The target is a DRTGG domain-containing protein: MGLTLSEVCEILEAEVFVGKEKMDRPFEAGFAADLMSDLLHLPTSGALLLSGLNNIQVLKSSVISGVGGVVLVRGKRPSKELIEEAEKHGLPLLATTFTMFTSCGRLFREGLRGVEDRL

The starting nanobody, numbered sequentially along its chain: EVQLVESGGGLVQPGGSLRLSCAASGFYFDINRMSWVRQAPGKGLEWVADIGNLGRYTYYVDSVKGRFTISRDNAKKSLYLQMNSLRAEDTAVYYCARLGIRYEGYWYIDHRGQGTLVTVSS

Predicted starting complex, target first:
Amino acid sequence: MGLTLSEVCEILEAEVFVGKEKMDRPFEAGFAADLMSDLLHLPTSGALLLSGLNNIQVLKSSVISGVGGVVLVRGKRPSKELIEEAEKHGLPLLATTFTMFTSCGRLFREGLRGVEDRL
Amino acid sequence: EVQLVESGGGLVQPGGSLRLSCAASGFYFDINRMSWVRQAPGKGLEWVADIGNLGRYTYYVDSVKGRFTISRDNAKKSLYLQMNSLRAEDTAVYYCARLGIRYEGYWYIDHRGQGTLVTVSS
């Protein structure tokens, strides 16, 4: 089983910046990464990415890796540039005030699995 | 255009009850965290209660816990506050508010309605 984007939004008390019409999208797996090499070496297709980085390179690597949605942690509001890039690619973009550990923990507690289960 | 319209305020005796309603339009209601906030005469805004976009998570300020219940109906795009066991100190203008994240991670009221007055007096 997994979580819809709408459930992720509530669990993380998140704001939706991109993907308001995609809230039924399901996620079976998630991962947290700030390094581009981690994105490229993990089985991330369709997964929910949690990131502490508010930069365009994370988003571009997410698109290439087929990530299904991105959550920015620690209350970082995405820049206008980041929002525009996510819109361009139709990639859901959310933000939460929770820290990385709390965000991952809340999602895992609710049934989201790690991408490692795909290995 | 985002609109939030509060109703249900009025004059009530201590110990009484009121139910506030908020009609929302012009935005995706079911993806937004919502809040009731209040402002007593001559005071600043006080957060009263918050509710998640699916209605599963609620938070209350300690002074109203056990007396007030926040709820929402996403099909009707409506937010509610059931207020029981009202006290004189609950006298305030009550506002329906949509919450967002501003720079540096603060929650803020990105839109609120005109408010509805609740007066608790003998």
């Amino acid at each position: 089983m997994g979580l819809t984007l709408s459930e992720v939004c509530e669990i993380l008390e998140a704001e939706v910046f991109v993907g308001k019409e995609k809230m039924d999208r399901p996620f079976e797996a998630g991962f947290a990464a700030d390094l581009m090499s981690d994105l490229l070496h993990l089985p991330t297709s369709g997964a929910l990415l949690l990131s502490g980085l508010n930069n365009i390179q994370v988003l571009k690597s997410s698109v290439i890796s087929g990530v299904g949605g991105v959550v920015l942690v620690r209350g970082k509001r995405p820049s206008k540039e980041l929002i525009e890039e996510a819109e361009k690619h139709g990639l859901p973009l959310l933000a939460t005030t929770f820290t990385m550990f709390t965000s991952c923990g809340r999602l895992f507690r609710e049934g989201l699995r790690g991408v490692e289960d795909r290995l | 255009e985002v609109q939030l319209v509060e109703s249900g305020g009025g004059l009530v005796q201590p110990g009484g009850s009121l139910r506030l309603s908020c009609a929302a339009s012009g935005f995706y209601f079911d993806i937004n965290r919502m809040s009731w906030v209040r402002q007593a005469p001559g005071k600043g805004l006080e957060w009263v209660a918050d509710i998640g976009n699916l209605g599963r998570y609620t938070y209350y300020v300690d002074s109203v816990k056990g007396r007030f219940t926040i709820s929402r109906d996403n099909a009707k795009k409506s937010l509610y506050l059931q207020m029981n066991s009202l006290r004189a100190e609950d006298t305030a203008v009550y506002y329906c508010a949509r919450l967002g994240i501003r720079y540096e991670g603060y929650w803020y009221i990105d839109h609120r309605g005109q408010g509805t007055l609740v007066t608790v007096s003998s």

All structures and binding effects here were computed, not measured.

For binder asparagine 53 to tyrosine, the model expected binding to fall sharply. In CDR2, Asn53 had fitted against a target helix, hydrogen-bonding to Ser6 and the Glu10 backbone and touching Cys9. The mutant had no reliable pose, perhaps because a ring could not fit there, so the start remained the working design.

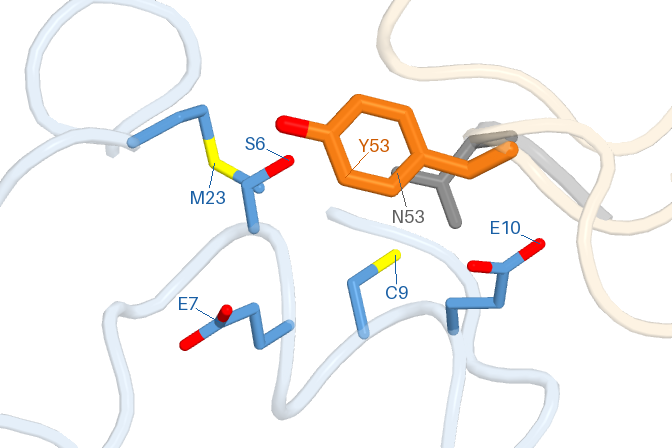
Binder asparagine 53 (gray) to tyrosine (orange), overlaid on the earlier pose, with target residues including Ser6, Cys9 and Glu10 in blue. Dashes in these pictures mark polar contacts in a single prediction; the discussion ignores those that don't recur across predictions.

For the mutant combining arginine 33 to tyrosine and asparagine 53 to arginine, predicted binding was far weaker than the working design's. The model could not place it with confidence. Both the CDR1 salt bridge from Arg33 to target Glu13 and the Asn53 side-chain hydrogen bonds were at stake, so neither edit could be blamed alone.

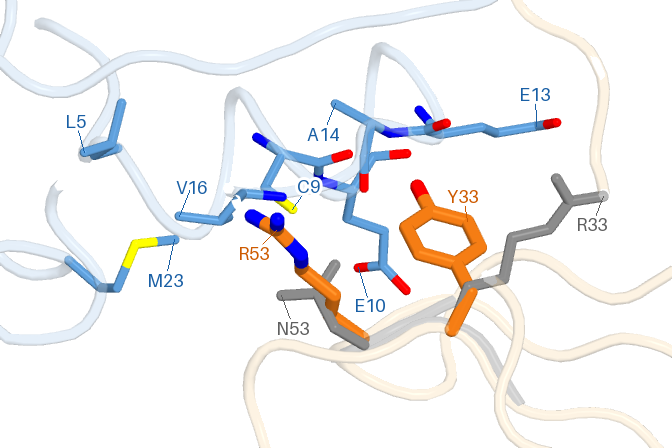
Arginine 33 to tyrosine and asparagine 53 to arginine, overlaid near target Cys9, Glu10 and Glu13.

Glycine 55 to histidine with tyrosine 57 to glutamate was predicted to make a much worse binder. Both CDR2 residues had contacted target Glu10, and Tyr57 had also hydrogen-bonded to target Glu110. No dependable pose emerged, though a new acid beside two glutamates was a plausible liability.

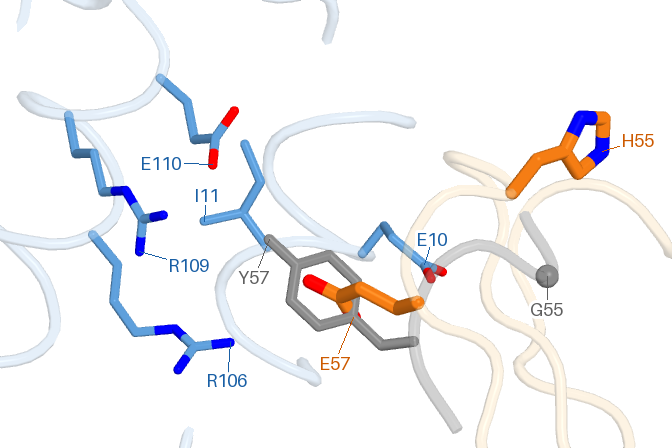
Glycine 55 to histidine and tyrosine 57 to glutamate, with target Glu10, Arg109 and Glu110.

With isoleucine 31 to methionine and glycine 52 to threonine, the model expected binding to rise. In CDR1, the longer, flexible Met31 kept contact with target Val16, Lys20 and Met23 and also reached Leu5 and Ser6. In CDR2, where glycine had only grazed target Glu10, Thr52 hydrogen-bonded to it and rested against Glu13.

Nearby, binder Tyr28 gained contact with target Glu21, and binder Asp30 with target Met23. Binder Asn53 traded one hydrogen bond to target Ser6 for a backbone bond to Glu10, while binder Tyr57 lost its bond to target Glu110. Either edit could have driven the gain, and both entered the working design.

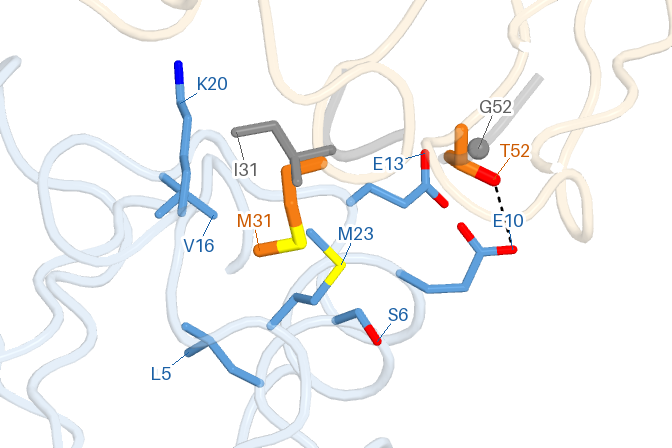
Isoleucine 31 to methionine and glycine 52 to threonine, with target Leu5, Ser6, Glu10, Glu13 and Val16.

For leucine 54 to lysine, expected binding was far weaker than the new working design's. Leu54 in CDR2 had lain across target Ser6, Glu7 and Glu10. Lysine might seem suited to those acids, but it gave no convincing pose, suggesting that leucine's packing mattered more than charge.

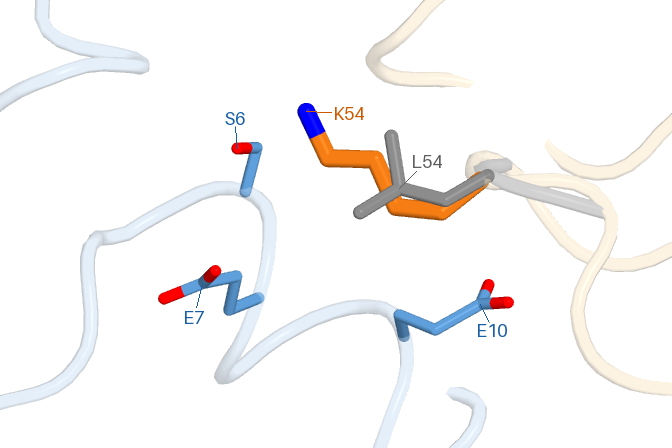
Leucine 54 to lysine, overlaid beside target Ser6, Glu7 and Glu10.

Asparagine 53 to aspartate plus tyrosine 108 to valine probably made a much worse binder, by the model's estimate. Its placement was uncertain. Aspartate lacks asparagine's side-chain hydrogen-bond donor and would bring negative charge toward target Glu10. Tyr108 in CDR3 had only brushed target Arg77, but its share of the loss was not isolated.

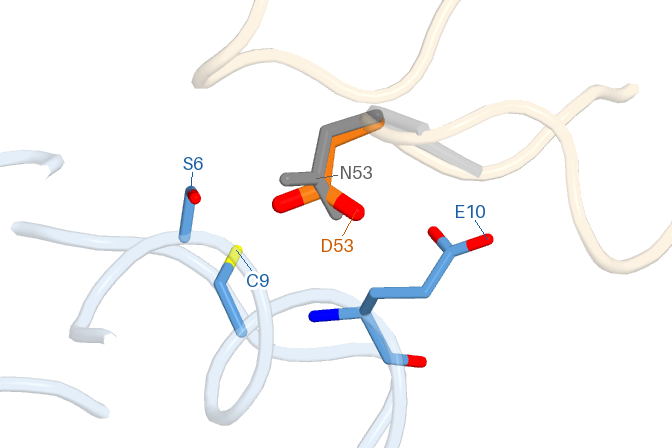
Asparagine 53 to aspartate, overlaid beside target Ser6, Cys9 and Glu10.

For leucine 54 to arginine with tyrosine 57 to aspartate, modelled binding fell steeply. The original side chains had together covered target Ser6, Glu7, Glu10 and Glu13, and the mutant found no trustworthy pose. Lost packing, or repulsion between aspartate and those glutamates, could have been responsible.

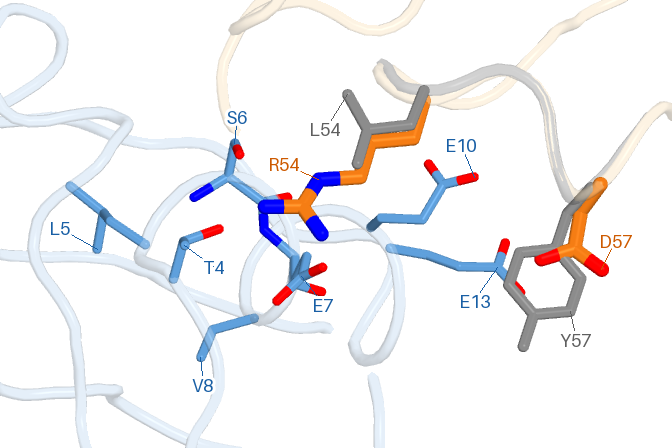
Leucine 54 to arginine and tyrosine 57 to aspartate, overlaid near target Glu7, Glu10 and Glu13.

The asparagine 53 to serine mutant was expected to bind far more weakly than the working design. Even this small polar replacement left the pose unresolved. Serine was probably too short to reproduce the amide's hydrogen bonds to the target backbone at Ser6 and Glu10, so bulk alone could not explain this position's sensitivity.

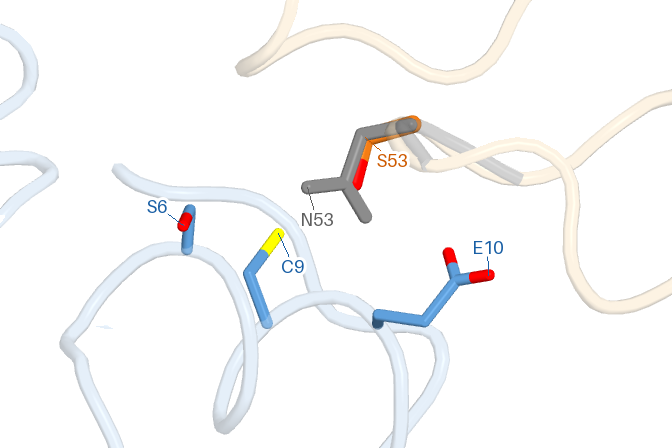
Asparagine 53 to serine, overlaid against target Ser6, Cys9 and Glu10.

Tyrosine 28 to glutamine with arginine 56 to lysine came out as a much worse binder in the prediction. In CDR1, Tyr28 had spanned target Lys20, Glu21 and Met23, whereas glutamine reached only Lys20. In CDR2, Lys56 preserved arginine's contacts with target Glu10 and its salt bridge to Glu110. That pointed toward the missing ring, without proving it.

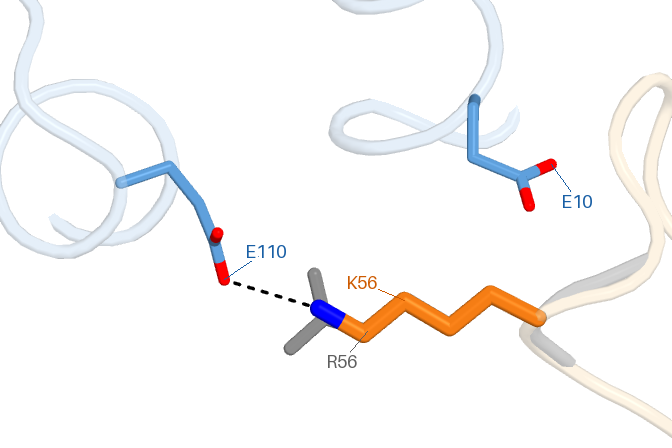
Arginine 56 to lysine, with target Glu10 and Glu110.

For arginine 33 to histidine, the model expected binding to hold. The salt bridge to target Glu13 gave way to packing against Cys9 and Glu13 and a hydrogen bond to the Ala14 backbone. Binder Arg102 also picked up a salt bridge to target Glu13, possibly compensating. The working design kept Arg33.

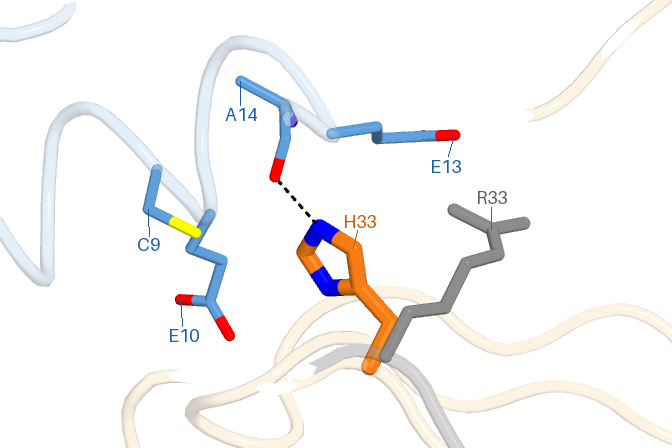
Arginine 33 to histidine, with target Cys9, Glu13 and Ala14.

With asparagine 53 to lysine, predicted binding was far below the working design's. No credible pose was found. Despite the nearby negative charge of target Glu10, a long cationic chain apparently could not replace a compact amide bonded to the helix backbone.

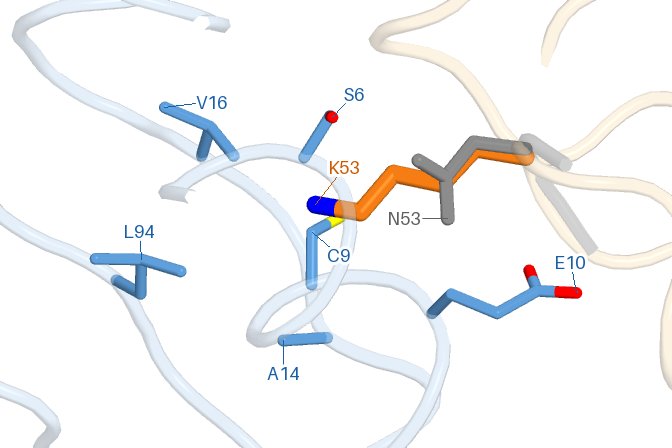
Asparagine 53 to lysine, overlaid near target Ser6, Cys9 and Glu10.

Tyrosine 28 to asparagine was computed to give a much worse binder. The model could not settle on a pose without the ring that had covered target Lys20, Glu21 and Met23. This single edit strengthened the inference that a small amide offered too little surface for that target loop.

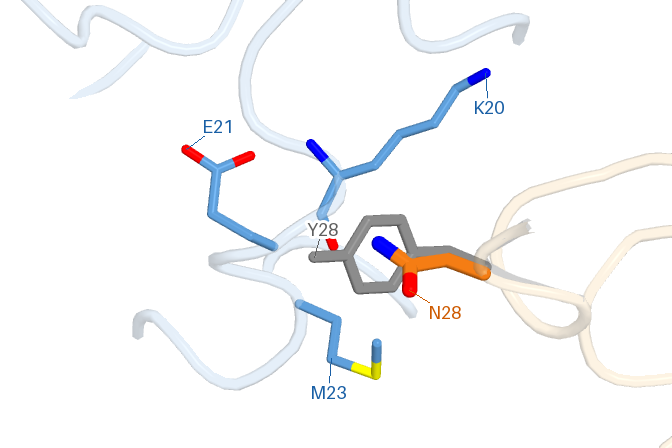
Tyrosine 28 to asparagine, overlaid beside target Lys20, Glu21 and Met23.

For asparagine 53 to isoleucine with isoleucine 101 to phenylalanine, the model expected a large drop in binding. The complex could not be placed reliably. Position 53 lost its hydrogen-bonding amide, while a bulkier ring may have disturbed CDR3, where the Ile101 backbone had bonded to target Glu15 and Arg77. The two effects could not be separated.

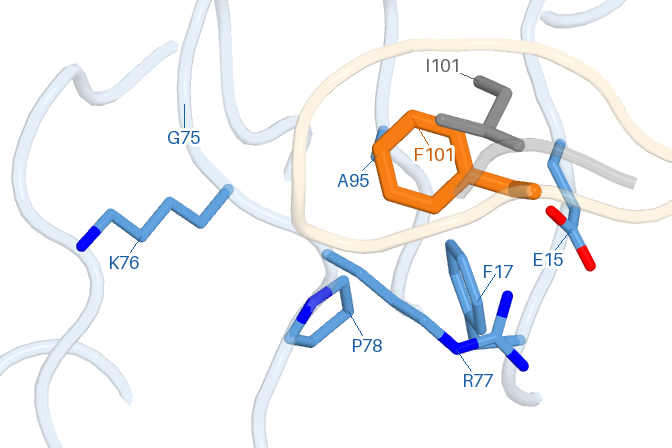
Isoleucine 101 to phenylalanine, overlaid near target Glu15, Arg77 and Ala95.

The mutant pairing methionine 31 to valine with asparagine 53 to proline was predicted to bind far more weakly than the working design. It too lacked a dependable pose. Valine would shorten the reach toward target Leu5 and Ser6, and proline has neither an amide side chain nor a backbone NH to offer target Glu10.

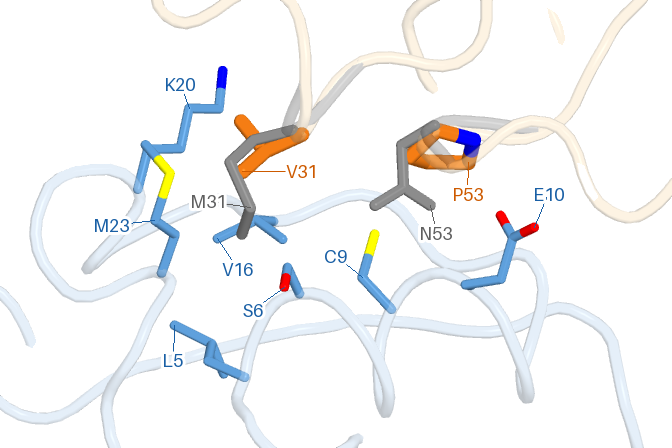
Methionine 31 to valine and asparagine 53 to proline, overlaid near target Leu5, Ser6 and Glu10.

Glycine 55 to arginine was, on the model's reading, a much worse binder. The backbone hydrogen bond to target Glu10 survived, so the contacts did not explain the loss. The loop may have needed a backbone shape that glycine adopts more easily.

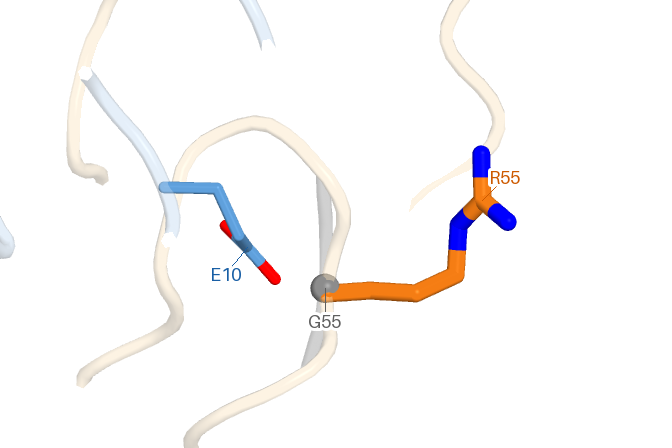
Glycine 55 to arginine, with target Glu10.

For asparagine 32 to aspartate, the model expected binding to rise. Asn32 in CDR1 had made little contact with target Lys20, but aspartate formed a salt bridge to it with almost no change in size. That apparently outweighed a new close approach between binder Arg98 and the same lysine. Asp32 joined the working design.

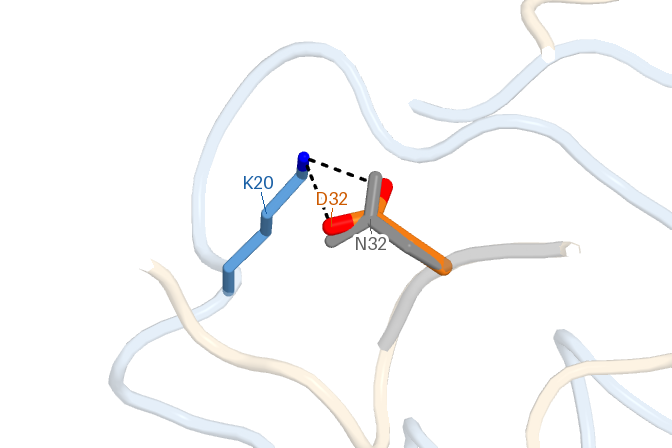
Asparagine 32 to aspartate, with target Lys20.

For arginine 102 to serine, predicted binding was stronger than the working design's. This CDR3 position hardly met the target either way: arginine skimmed Thr97, and serine skimmed Gly75 and Arg77. The benefit may have been indirect, since binder Trp107 gained packing against target Ala14 and Glu15, although binder Tyr28 lost touch with target Met23. Ser102 was carried forward.

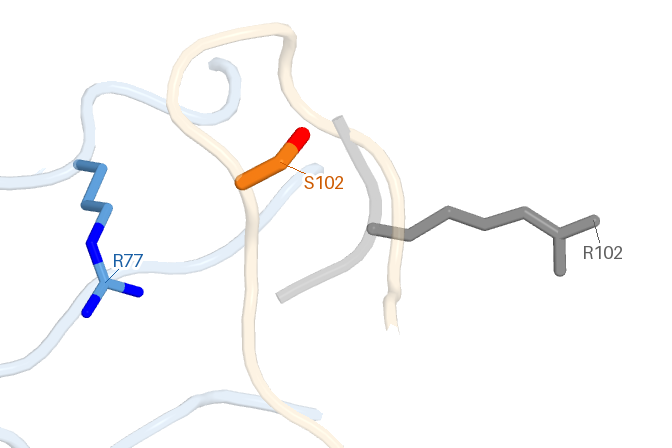
Arginine 102 to serine near target Arg77, with the old binder overlaid on the new pose.

Serine 102 to aspartate with tryptophan 107 to proline was predicted to make a worse binder. Asp102 barely reached target Arg77, and proline kept none of tryptophan's packing across target Glu13, Ala14 and Glu15. Binder Ile101 also lost packing against target Glu15 and Ala95 and its hydrogen bond to Arg77. The pair seemed to loosen CDR3, and neither edit was kept.

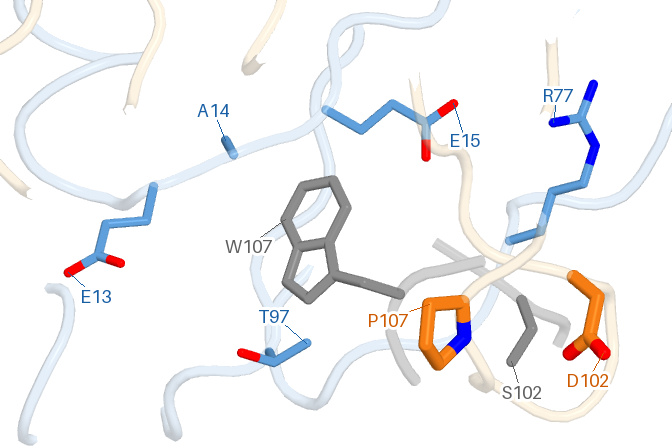
Serine 102 to aspartate and tryptophan 107 to proline, with target Glu13, Ala14, Glu15 and Arg77.

The best design of the series carried Met31, Thr52, Asp32 and Ser102. It had a confidently modelled interface and was predicted to bind far better than the start: EVQLVESGGGLVQPGGSLRLSCAASGFYFDMDRMSWVRQAPGKGLEWVADITNLGRYTYYVDSVKGRFTISRDNAKKSLYLQMNSLRAEDTAVYYCARLGISYEGYWYIDHRGQGTLVTVSS

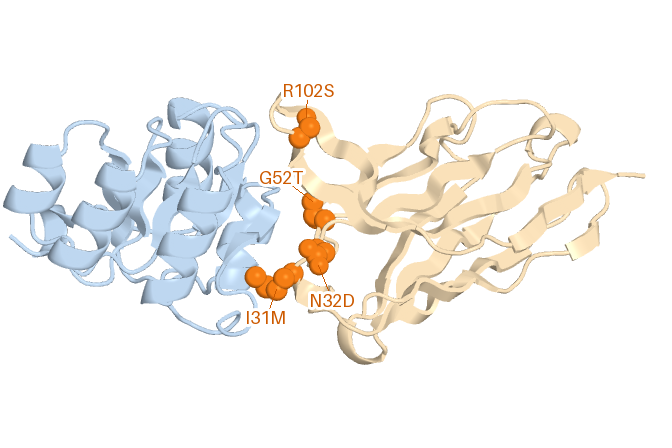
The whole final complex, with the target pale blue, the binder pale orange and side chains that differ from the start as orange spheres.

Against this target, the predictions favored a CDR2 fitted closely around target Glu10. That meant a compact amide at binder position 53, leucine's hydrophobic packing at 54 and glycine at 55, with Thr52, Arg56 and Tyr57 adding contacts. In CDR1, they favored an aromatic ring at 28 and an acid at 32, both facing target Lys20. A long hydrophobic side chain at 31 also looked useful, though it was introduced only alongside Thr52, and position 33 accepted arginine or histidine. In CDR3, the preferred arrangement was a small serine at 102, with hydrophobic Ile101 and aromatic Trp107 lying against target Glu15.

The predictions argued against replacing binder Asn53, shrinking the contacting aromatic residues, or putting positive charge at binder positions 53 to 55 simply because the target helix was acidic. Added charge looked helpful where it made a specific salt bridge and preserved the fit.